# Editing a nanobody against an archaeal HigB toxin

The starting design is a nanobody (VHH) modelled against an archaeal HigB family toxin from a type II toxin-antitoxin system. Its CDR1 and CDR2 loops sit against a target helix, while CDR3 runs alongside a neighbouring strand. Every structure and binding change described here is a computational prediction rather than an experimental observation.

Target sequence: MEYSLEFDEGWDHYFKKLDKSMKGRVWKKILQLKGNIPSRHLKKGLDFYVSEIGQYRLCYKIDGKKMAKTIYFVGTHKEYEKWLGI

Starting nanobody: QVQLQESGGGLVQPGGSLRLSCTASESIDNVFVVGWYRQISGKERELVARIFTLINEPDYSDSVKGRFTITRDNTKNTVYLQMNSLKRGDTAVYYCNAVLMRGRRLEDIWGQGTQVTVSS

Predicted complex (target, then binder):
């Protein structure tokens, strides 16, 4: 049983900034999201799940009814805080 | 519509070699992972080897590491699997797989499979 993976329209902006090594690590994590892996949900009114890749954060939403995950953001911890508005 | 076509399967003796090819029907610039899976009779399909295309790095299952080599020819939209030191346990249908972006969705594309039989 696998999730379909989709990407938010603006995701490319964040991904293209990554160096080659980090792009590879991010893709490996994204492919793991096809499976039913443990996912950390953000609290306090933020409706995202986050995975950590070293100092980078990958943010996505899960729609369990459609069996789909949508990836919105990847970036350093500092960029992640700015993206969230905190 | 992208299609994958495998070739190079066949009958070979233990210790022998085969080279599988997988050619895409169109340019696949948006392919993120391309590789080979196999299905041994009575078992689920399993990973054999794959290349993460952005970093051009191979990833092998433990059962084939050191014996099989995956390579890619970007100019021909083709991926090769060189299989050396073949064992009877390598007998399976081998499938090419690509993971690509279609619109804003990742999709798997599969070939039809090619039979590899290792027998004396």
């Amino acid at each position: 049983m696998e999730y379909s993976l989709e990407f938010d329209e603006g995701w490319d902006h964040y991904f293209k900034k990554l160096d080659k090594s980090m792009k590879g690590r991010v893709w490996k994590k994204i492919l793991q999201l096809k499976g039913n892996i443990p996912s950390r949900h953000l609290k306090k009114g933020l409706d995202f799940y986050v995975s950590e890749i070293g100092q980078y954060r990958l943010c996505y939403k899960i729609d369990g009814k459609k069996m789909a995950k949508t990836i919105y953001f990847v970036g350093t911890h500092k960029e992640y805080e700015k993206w969230l508005g905190i | 519509q992208v299609q994958l076509q495998e070739s190079g399967g066949g009958l070979v003796q233990p210790g022998g070699s085969l080279r599988l090819s997988c050619t895409a029907s169109e340019s696949i610039d948006n392919v993120f992972v391309v590789g080979w899976y196999r299905q041994i009779s009575g078992k689920e399909r399993e990973l054999v080897a794959r290349i993460f295309t952005l970093i051009n790095e191979p990833d092998y299952s433990d059962s084939v590491k050191g014996r099989f080599t995956i390579t890619r020819d970007n100019t021909k939209n083709t991926v090769y699997l060189q299989m050396n030191s073949l064992k009877r346990g390598d007998t399976a249908v081998y499938y090419c797989n690509a993971v690509l972006m279609r619109g804003r969705r990742l999709e798997d594309i599969w070939g039809q499979g090619t039979q590899v039989t290792v027998s004396s």

Numbering runs sequentially along each chain, without an antibody scheme. In CDR1, F32 rests on target W27 and V33 on target L31. In CDR2, F52 covers target K28 and L31, L54 touches target F15 and W27, and I55 meets target K20 and G24.

In CDR3, R104 and L106 make backbone hydrogen bonds with target F7 and L5, respectively. M101 leans on target F7, and R105 on target E6. Binder D108 forms a salt bridge with target K34 but also lies near the like charge of target E2.

Each candidate is made from, and compared with, the baseline: the best design so far.

## 1. F52R + M101Y + R104L + L106V

With one edit in CDR2 and three in CDR3, predicted binding is much weaker. The nanobody has no reliable placement, so its new contacts are unknown. All four original residues touch the target, and the loss cannot be assigned to any one edit. The starting design remains the baseline.

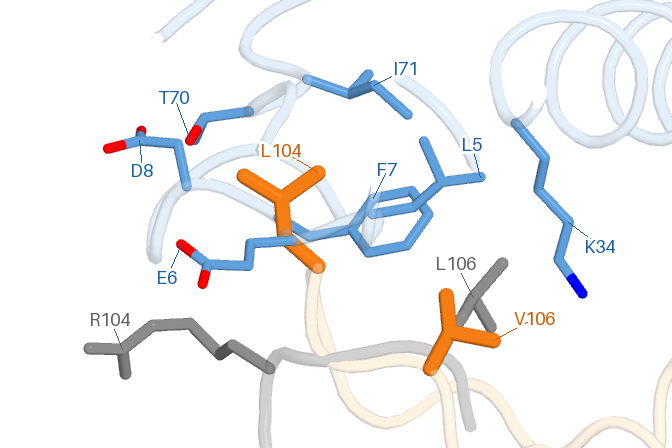
R104L and L106V laid onto the earlier pose near target L5, E6, F7 and D8, with old side chains gray, new ones orange and target residues blue. In every panel, a dashed line is a polar contact in that particular model; the text counts only contacts that most of the models share.

## 2. E107V

E107V leaves predicted binding about the same. Neither glutamate nor valine makes steady contact with the target from this CDR3 position, which may be why removing the charge matters so little. The edit is not kept.

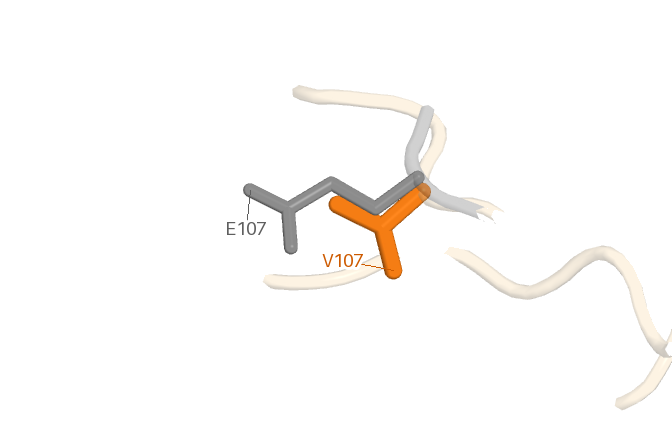
E107V, with no target residue close enough to draw.

## 3. L106A

The L106A candidate is about as good a predicted binder as the baseline. Leucine lies against target L5, F7 and W27. Alanine gives up F7 but retains the others, along with the backbone hydrogen bond to L5. Leucine's full bulk seems dispensable in this setting, though with nothing gained, it stays.

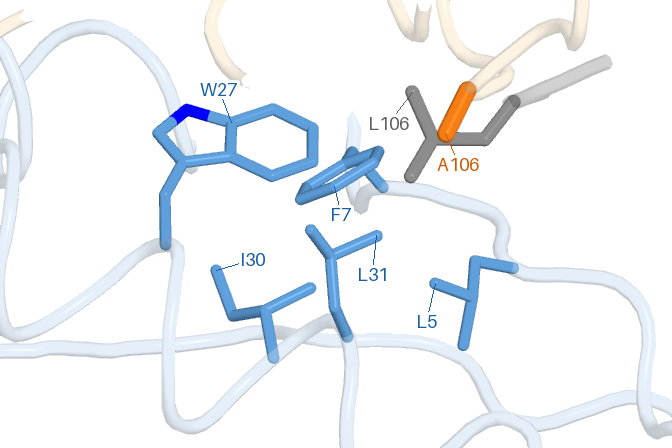
L106A beside target L5, F7, W27, I30 and L31.

## 4. F52L + I55M + R105P + D108R

These edits across CDR2 and CDR3 make a far poorer predicted binder. No trustworthy pose emerges, leaving only chemical suspicions: proline could distort the CDR3 backbone beside the target strand, D108R puts a positive charge where aspartate pairs with target K34, and F52L removes a ring from the helix contact. The candidate cannot separate these possibilities, and it is dropped.

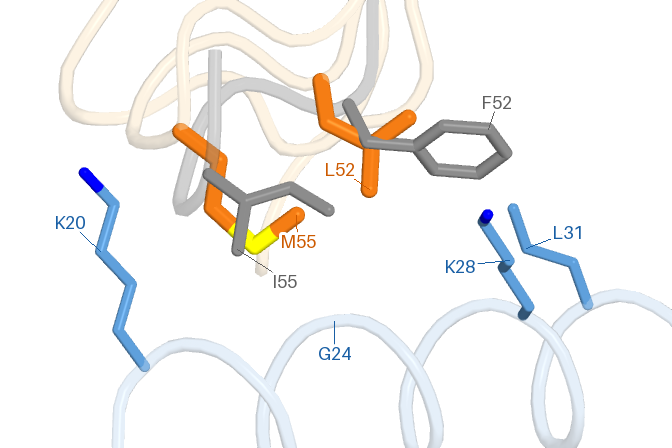
I55M and F52L laid onto the earlier pose, near target K20, G24, K28 and L31.

## 5. M101Y

Predicted binding is much stronger with M101Y. Where methionine touches target F7, tyrosine reaches F7, D12 and W27 and forms a hydrogen bond to D12. Its chemistry plausibly suits this mixed patch, offering a ring to the aromatic residues and a hydroxyl to the carboxylate. CDR2 also adjusts, with binder L54 leaving target F15 and picking up K20 and G24.

This candidate becomes the baseline. The same edit appears in candidate 1, which shows how a group of edits can hide a useful member.

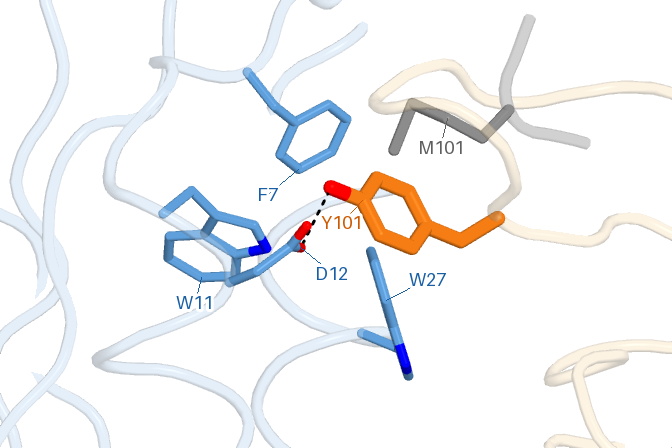
M101Y among target F7, W11, D12 and W27.

## 6. Y101L

Y101L gives a much poorer predicted binder. Leucine still touches target F7 and W27 but loses both the packing and the hydrogen bond with D12. A hydrophobic side chain alone apparently falls short here, so tyrosine stays.

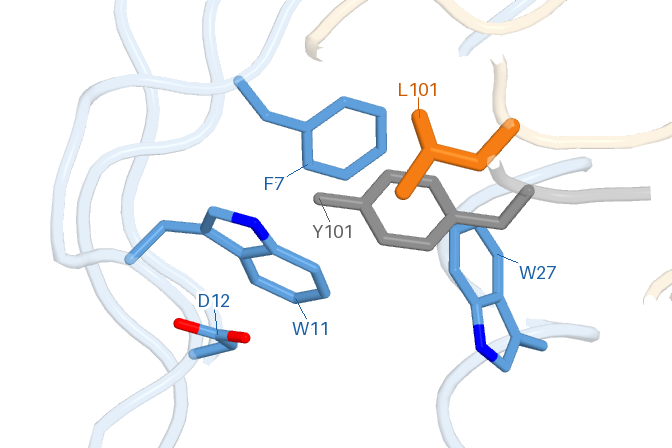
Y101L with target F7, W11, D12 and W27.

## 7. F32Y + F52W + L54I + L106I

These conservative edits, spread over all three CDRs, weaken predicted binding. Y32 still meets target W27, and W52 still covers target K28 and L31. I106 retains leucine's packing partners and makes a backbone hydrogen bond with target L5, which the current baseline lacks.

At binder position 54, isoleucine keeps target K23 but loses K20 and G24. That thinner contact with the helix could contribute, although no edit is isolated. The baseline stands.

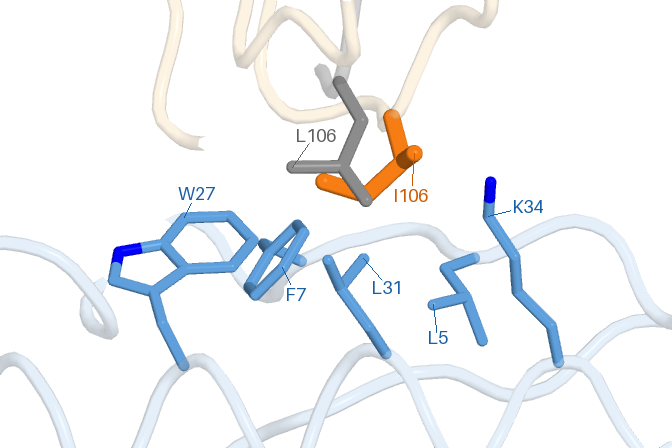
L106I near target L5, F7, W27, L31 and K34.

## 8. V33S

After V33S in CDR1, predicted binding is far weaker. Valine sits against target L31, whereas the serine variant cannot be placed with confidence. A small polar side chain is probably a poor partner for that leucine, and valine is retained.

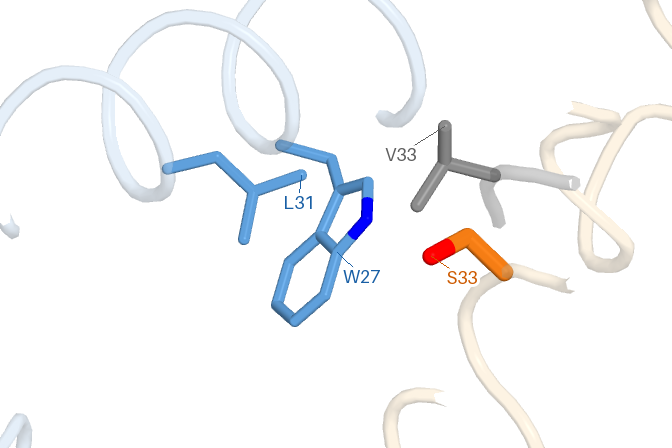
V33S beside target W27 and L31.

## 9. L106N

L106N produces a far poorer predicted binder. The original leucine sits among target L5, F7 and W27; with asparagine, the pose is too uncertain to read. Since alanine is tolerated in candidate 3, albeit on the earlier baseline, lost bulk seems a less likely cause than a polar amide in hydrophobic surroundings. The edit is discarded.

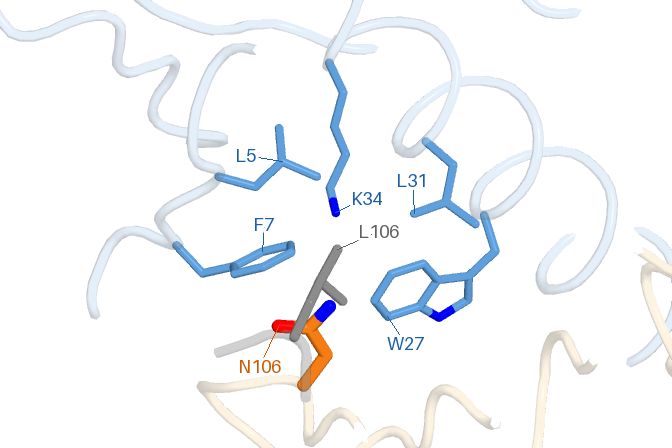
L106N with target L5, F7, W27, L31 and K34.

## 10. F52S

Predicted binding becomes much weaker with F52S in CDR2. Phenylalanine spans target K28 and L31, while serine makes no lasting contact. The baseline's salt bridge between binder E57 and target K28 disappears too. Lysine has a long hydrocarbon stem beneath its charge, so together with L31 it plausibly offers a good surface for a ring. F52 stays.

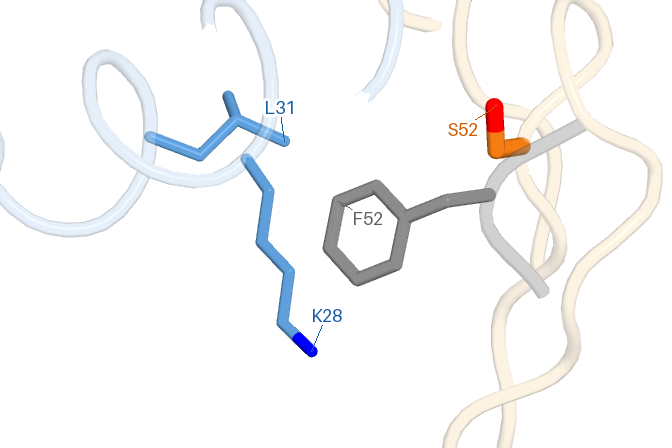
F52S opposite target K28 and L31.

## 11. F32N

The F32N candidate is a poorer predicted binder. Asparagine still touches target W27 from CDR1, but a polar amide probably gains less from lying against tryptophan than a hydrophobic group does. Contacts also shift elsewhere, including the loss of binder R104's hydrogen bond to the backbone of target F7. The baseline is unchanged.

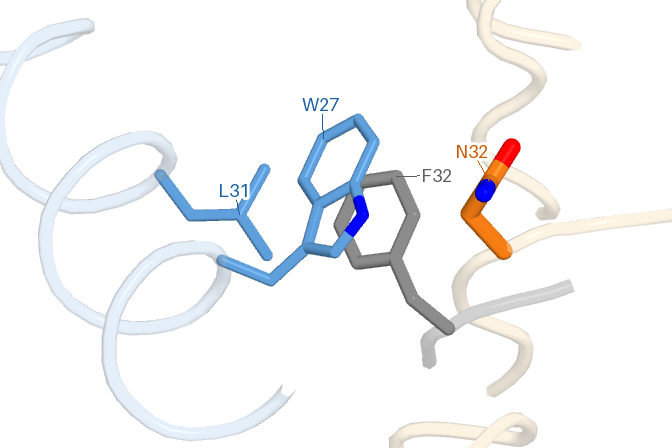
F32N next to target W27 and L31.

## 12. F52L

With F52L alone, predicted binding is far weaker. Leucine holds on to target K28 but no longer reaches L31, and the nearby binder residues L54 and I55 lose target G24 and S21, respectively. Hydrophobicity is apparently insufficient at position 52 without the reach or shape of the ring, so phenylalanine remains.

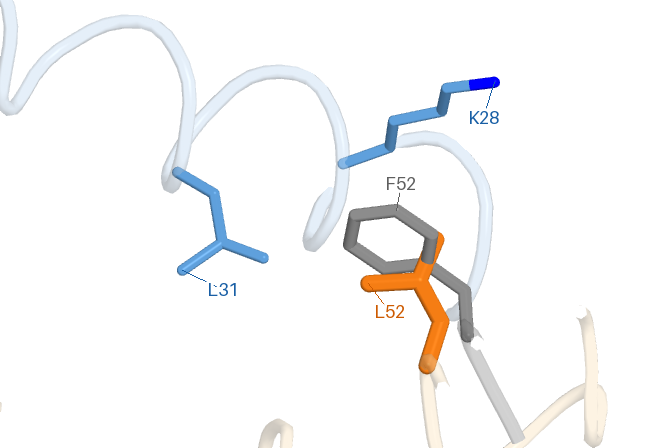
F52L facing target K28 and L31.

## 13. Y101F

Y101F, which removes only a hydroxyl, makes a much poorer predicted binder. The ring still meets target F7 and W27, but the contact and hydrogen bond with D12 are gone. Binder L54 also comes away from target K20, K23 and G24.

Methionine, leucine and phenylalanine all miss target D12, and all fare far worse than tyrosine. That pattern points to the hydroxyl's hydrogen bond as an anchor, and Y101 is kept.

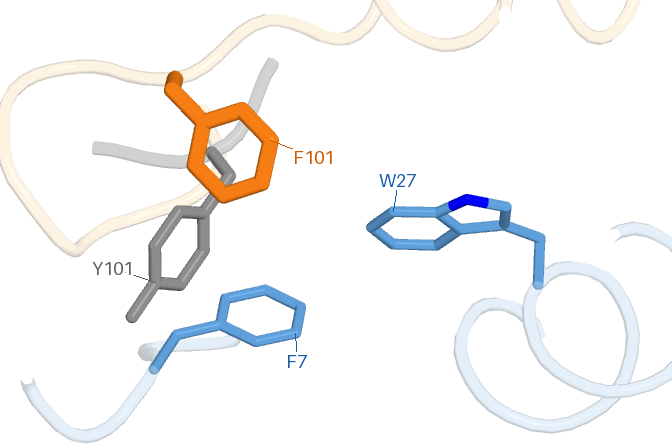
Y101F near target F7 and W27, with the old binder laid onto the new pose.

## 14. F32I

F32I yields a better predicted binder. Isoleucine rests on target W27 just as phenylalanine does, so the contacts do not explain the gain. Taken with F32N, the result suggests that this position prefers a hydrophobic side chain but needs no ring. The baseline now carries F32I + M101Y.

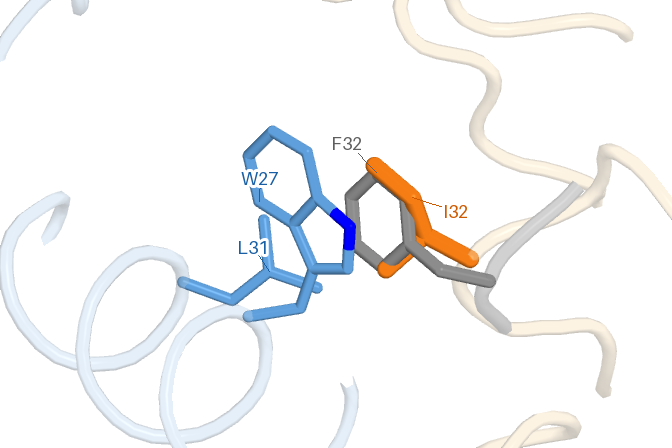
F32I alongside target W27 and L31.

## 15. F52I

Predicted binding is weaker with F52I. Isoleucine keeps target K28 and picks up G24, but lets go of L31. The setback is milder than those with serine or leucine on the previous baseline, yet all three lose L31, which supports the idea that spanning K28 and L31 matters. The edit is not carried forward.

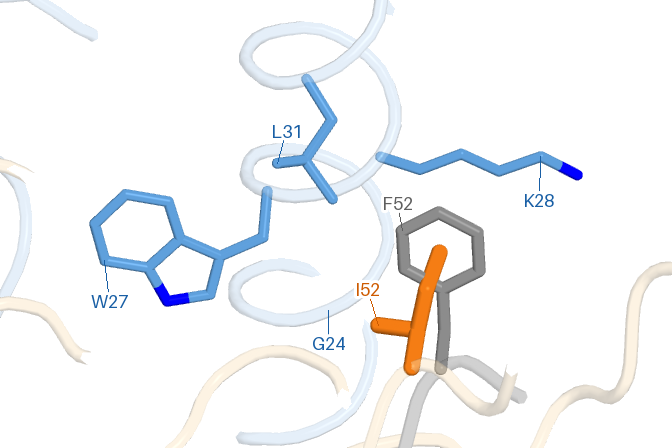
F52I near target G24, W27, K28 and L31.

## 16. P58K

P58K makes little difference to predicted binding. Neither residue steadily engages the target from this CDR2 position. Its binder neighbour E57 stops packing against target K28, at no evident cost. Proline stays.

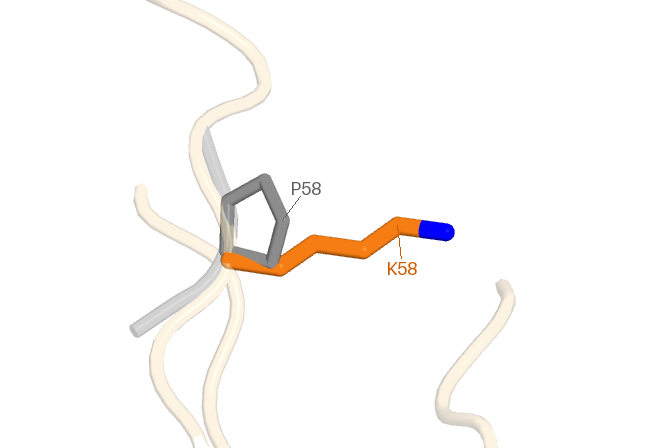
P58K, with no target residue near enough to show.

## 17. R104L

Predicted binding is essentially unchanged by R104L. Arginine hydrogen bonds to the backbone of target F7 and lies against D8 and E9. Leucine bonds backbone to backbone with target F7 and lies against F7 and E9. The link to the strand survives, suggesting that the positive charge is dispensable. The baseline keeps arginine.

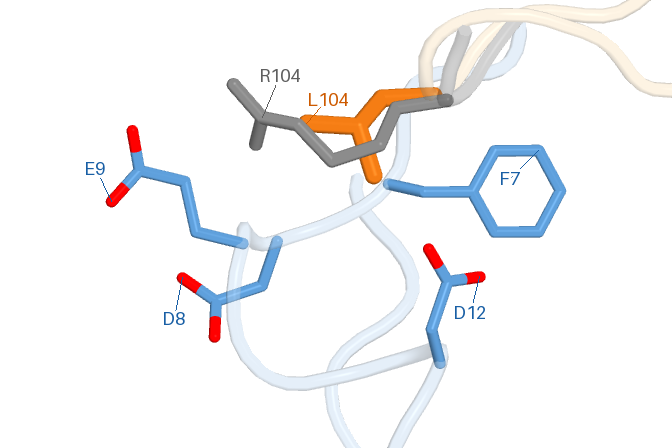
R104L beside target F7, D8, E9 and D12.

## 18. D108E

The D108E candidate is neither a better nor a poorer predicted binder. The longer glutamate loses aspartate's salt bridge with target K34 and finds no steady replacement. That bridge probably contributes little, as is common for charge pairs open to water. Aspartate remains.

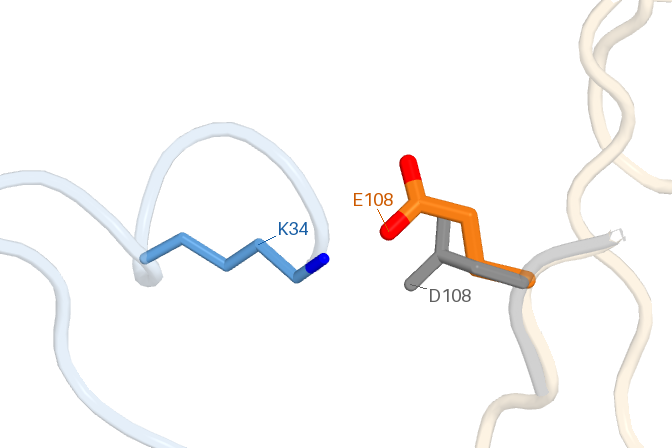
D108E near target K34.

## 19. V33A + L100I + R104L + L106I

Together, these CDR1 and CDR3 edits give stronger predicted binding. A33 only grazes target L31, but binder I32 and V99 now pack against it. Position 100 has no steady target contact before or after. L104 and I106 make backbone-to-backbone hydrogen bonds with target F7 and L5, respectively. There are losses as well: I106 does not touch target W27, and CDR2 gives up some packing along the helix.

Better strand pairing and repacking around target L31 could explain the gain, but no single edit can take the credit, and R104L alone is neutral. All four edits are kept.

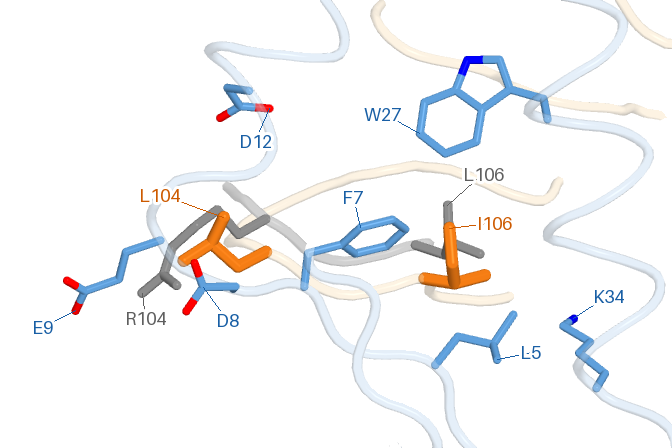
L106I and R104L with target residues including L5, F7, E9 and W27.

## The resulting design

Candidate 19 is the best design overall and a far better predicted binder than the start, with a confidently modelled interface. It carries F32I + V33A + L100I + M101Y + R104L + L106I.

Final nanobody: QVQLQESGGGLVQPGGSLRLSCTASESIDNVIAVGWYRQISGKERELVARIFTLINEPDYSDSVKGRFTITRDNTKNTVYLQMNSLKRGDTAVYYCNAVIYRGLRIEDIWGQGTQVTVSS

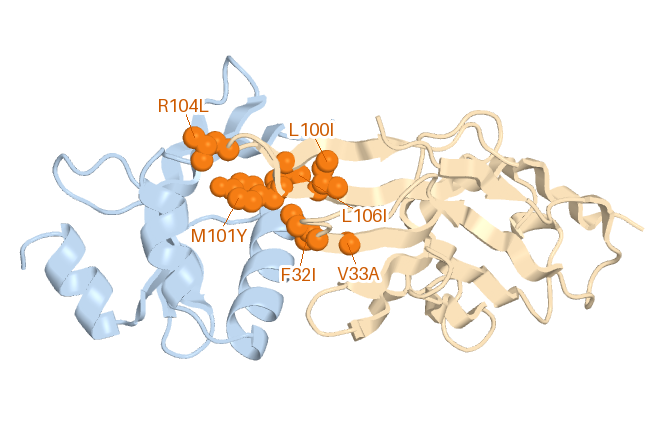
The whole final complex, with the target pale blue, the binder pale orange and side chains that differ from the start as orange spheres.

## What this target wants from a binder

The predictions favor two aromatic anchors. Tyrosine at binder position 101 packs against target F7 and W27 while hydrogen bonding to D12; methionine, leucine and phenylalanine are poor substitutes. Phenylalanine at binder position 52 spans target K28 and L31, which serine, leucine and isoleucine fail to do.

Around these anchors, the predictions favor nonpolar side chains: isoleucine at 32, a small residue such as valine or alanine at 33, and an aliphatic one at 106. A33 and I106 are supported only as part of a combination. CDR3 is best left paired with the target strand through the backbones of positions 104 and 106, with either arginine or leucine acceptable at 104. The edits tried at 58, 107 and 108 make little difference.

For predicted binding, the things to avoid are losing the hydroxyl at 101, losing the ring at 52, and putting polar residues such as serine or asparagine at 32, 33 or 106, against the target's hydrophobic patch of L5, F7, W27 and L31.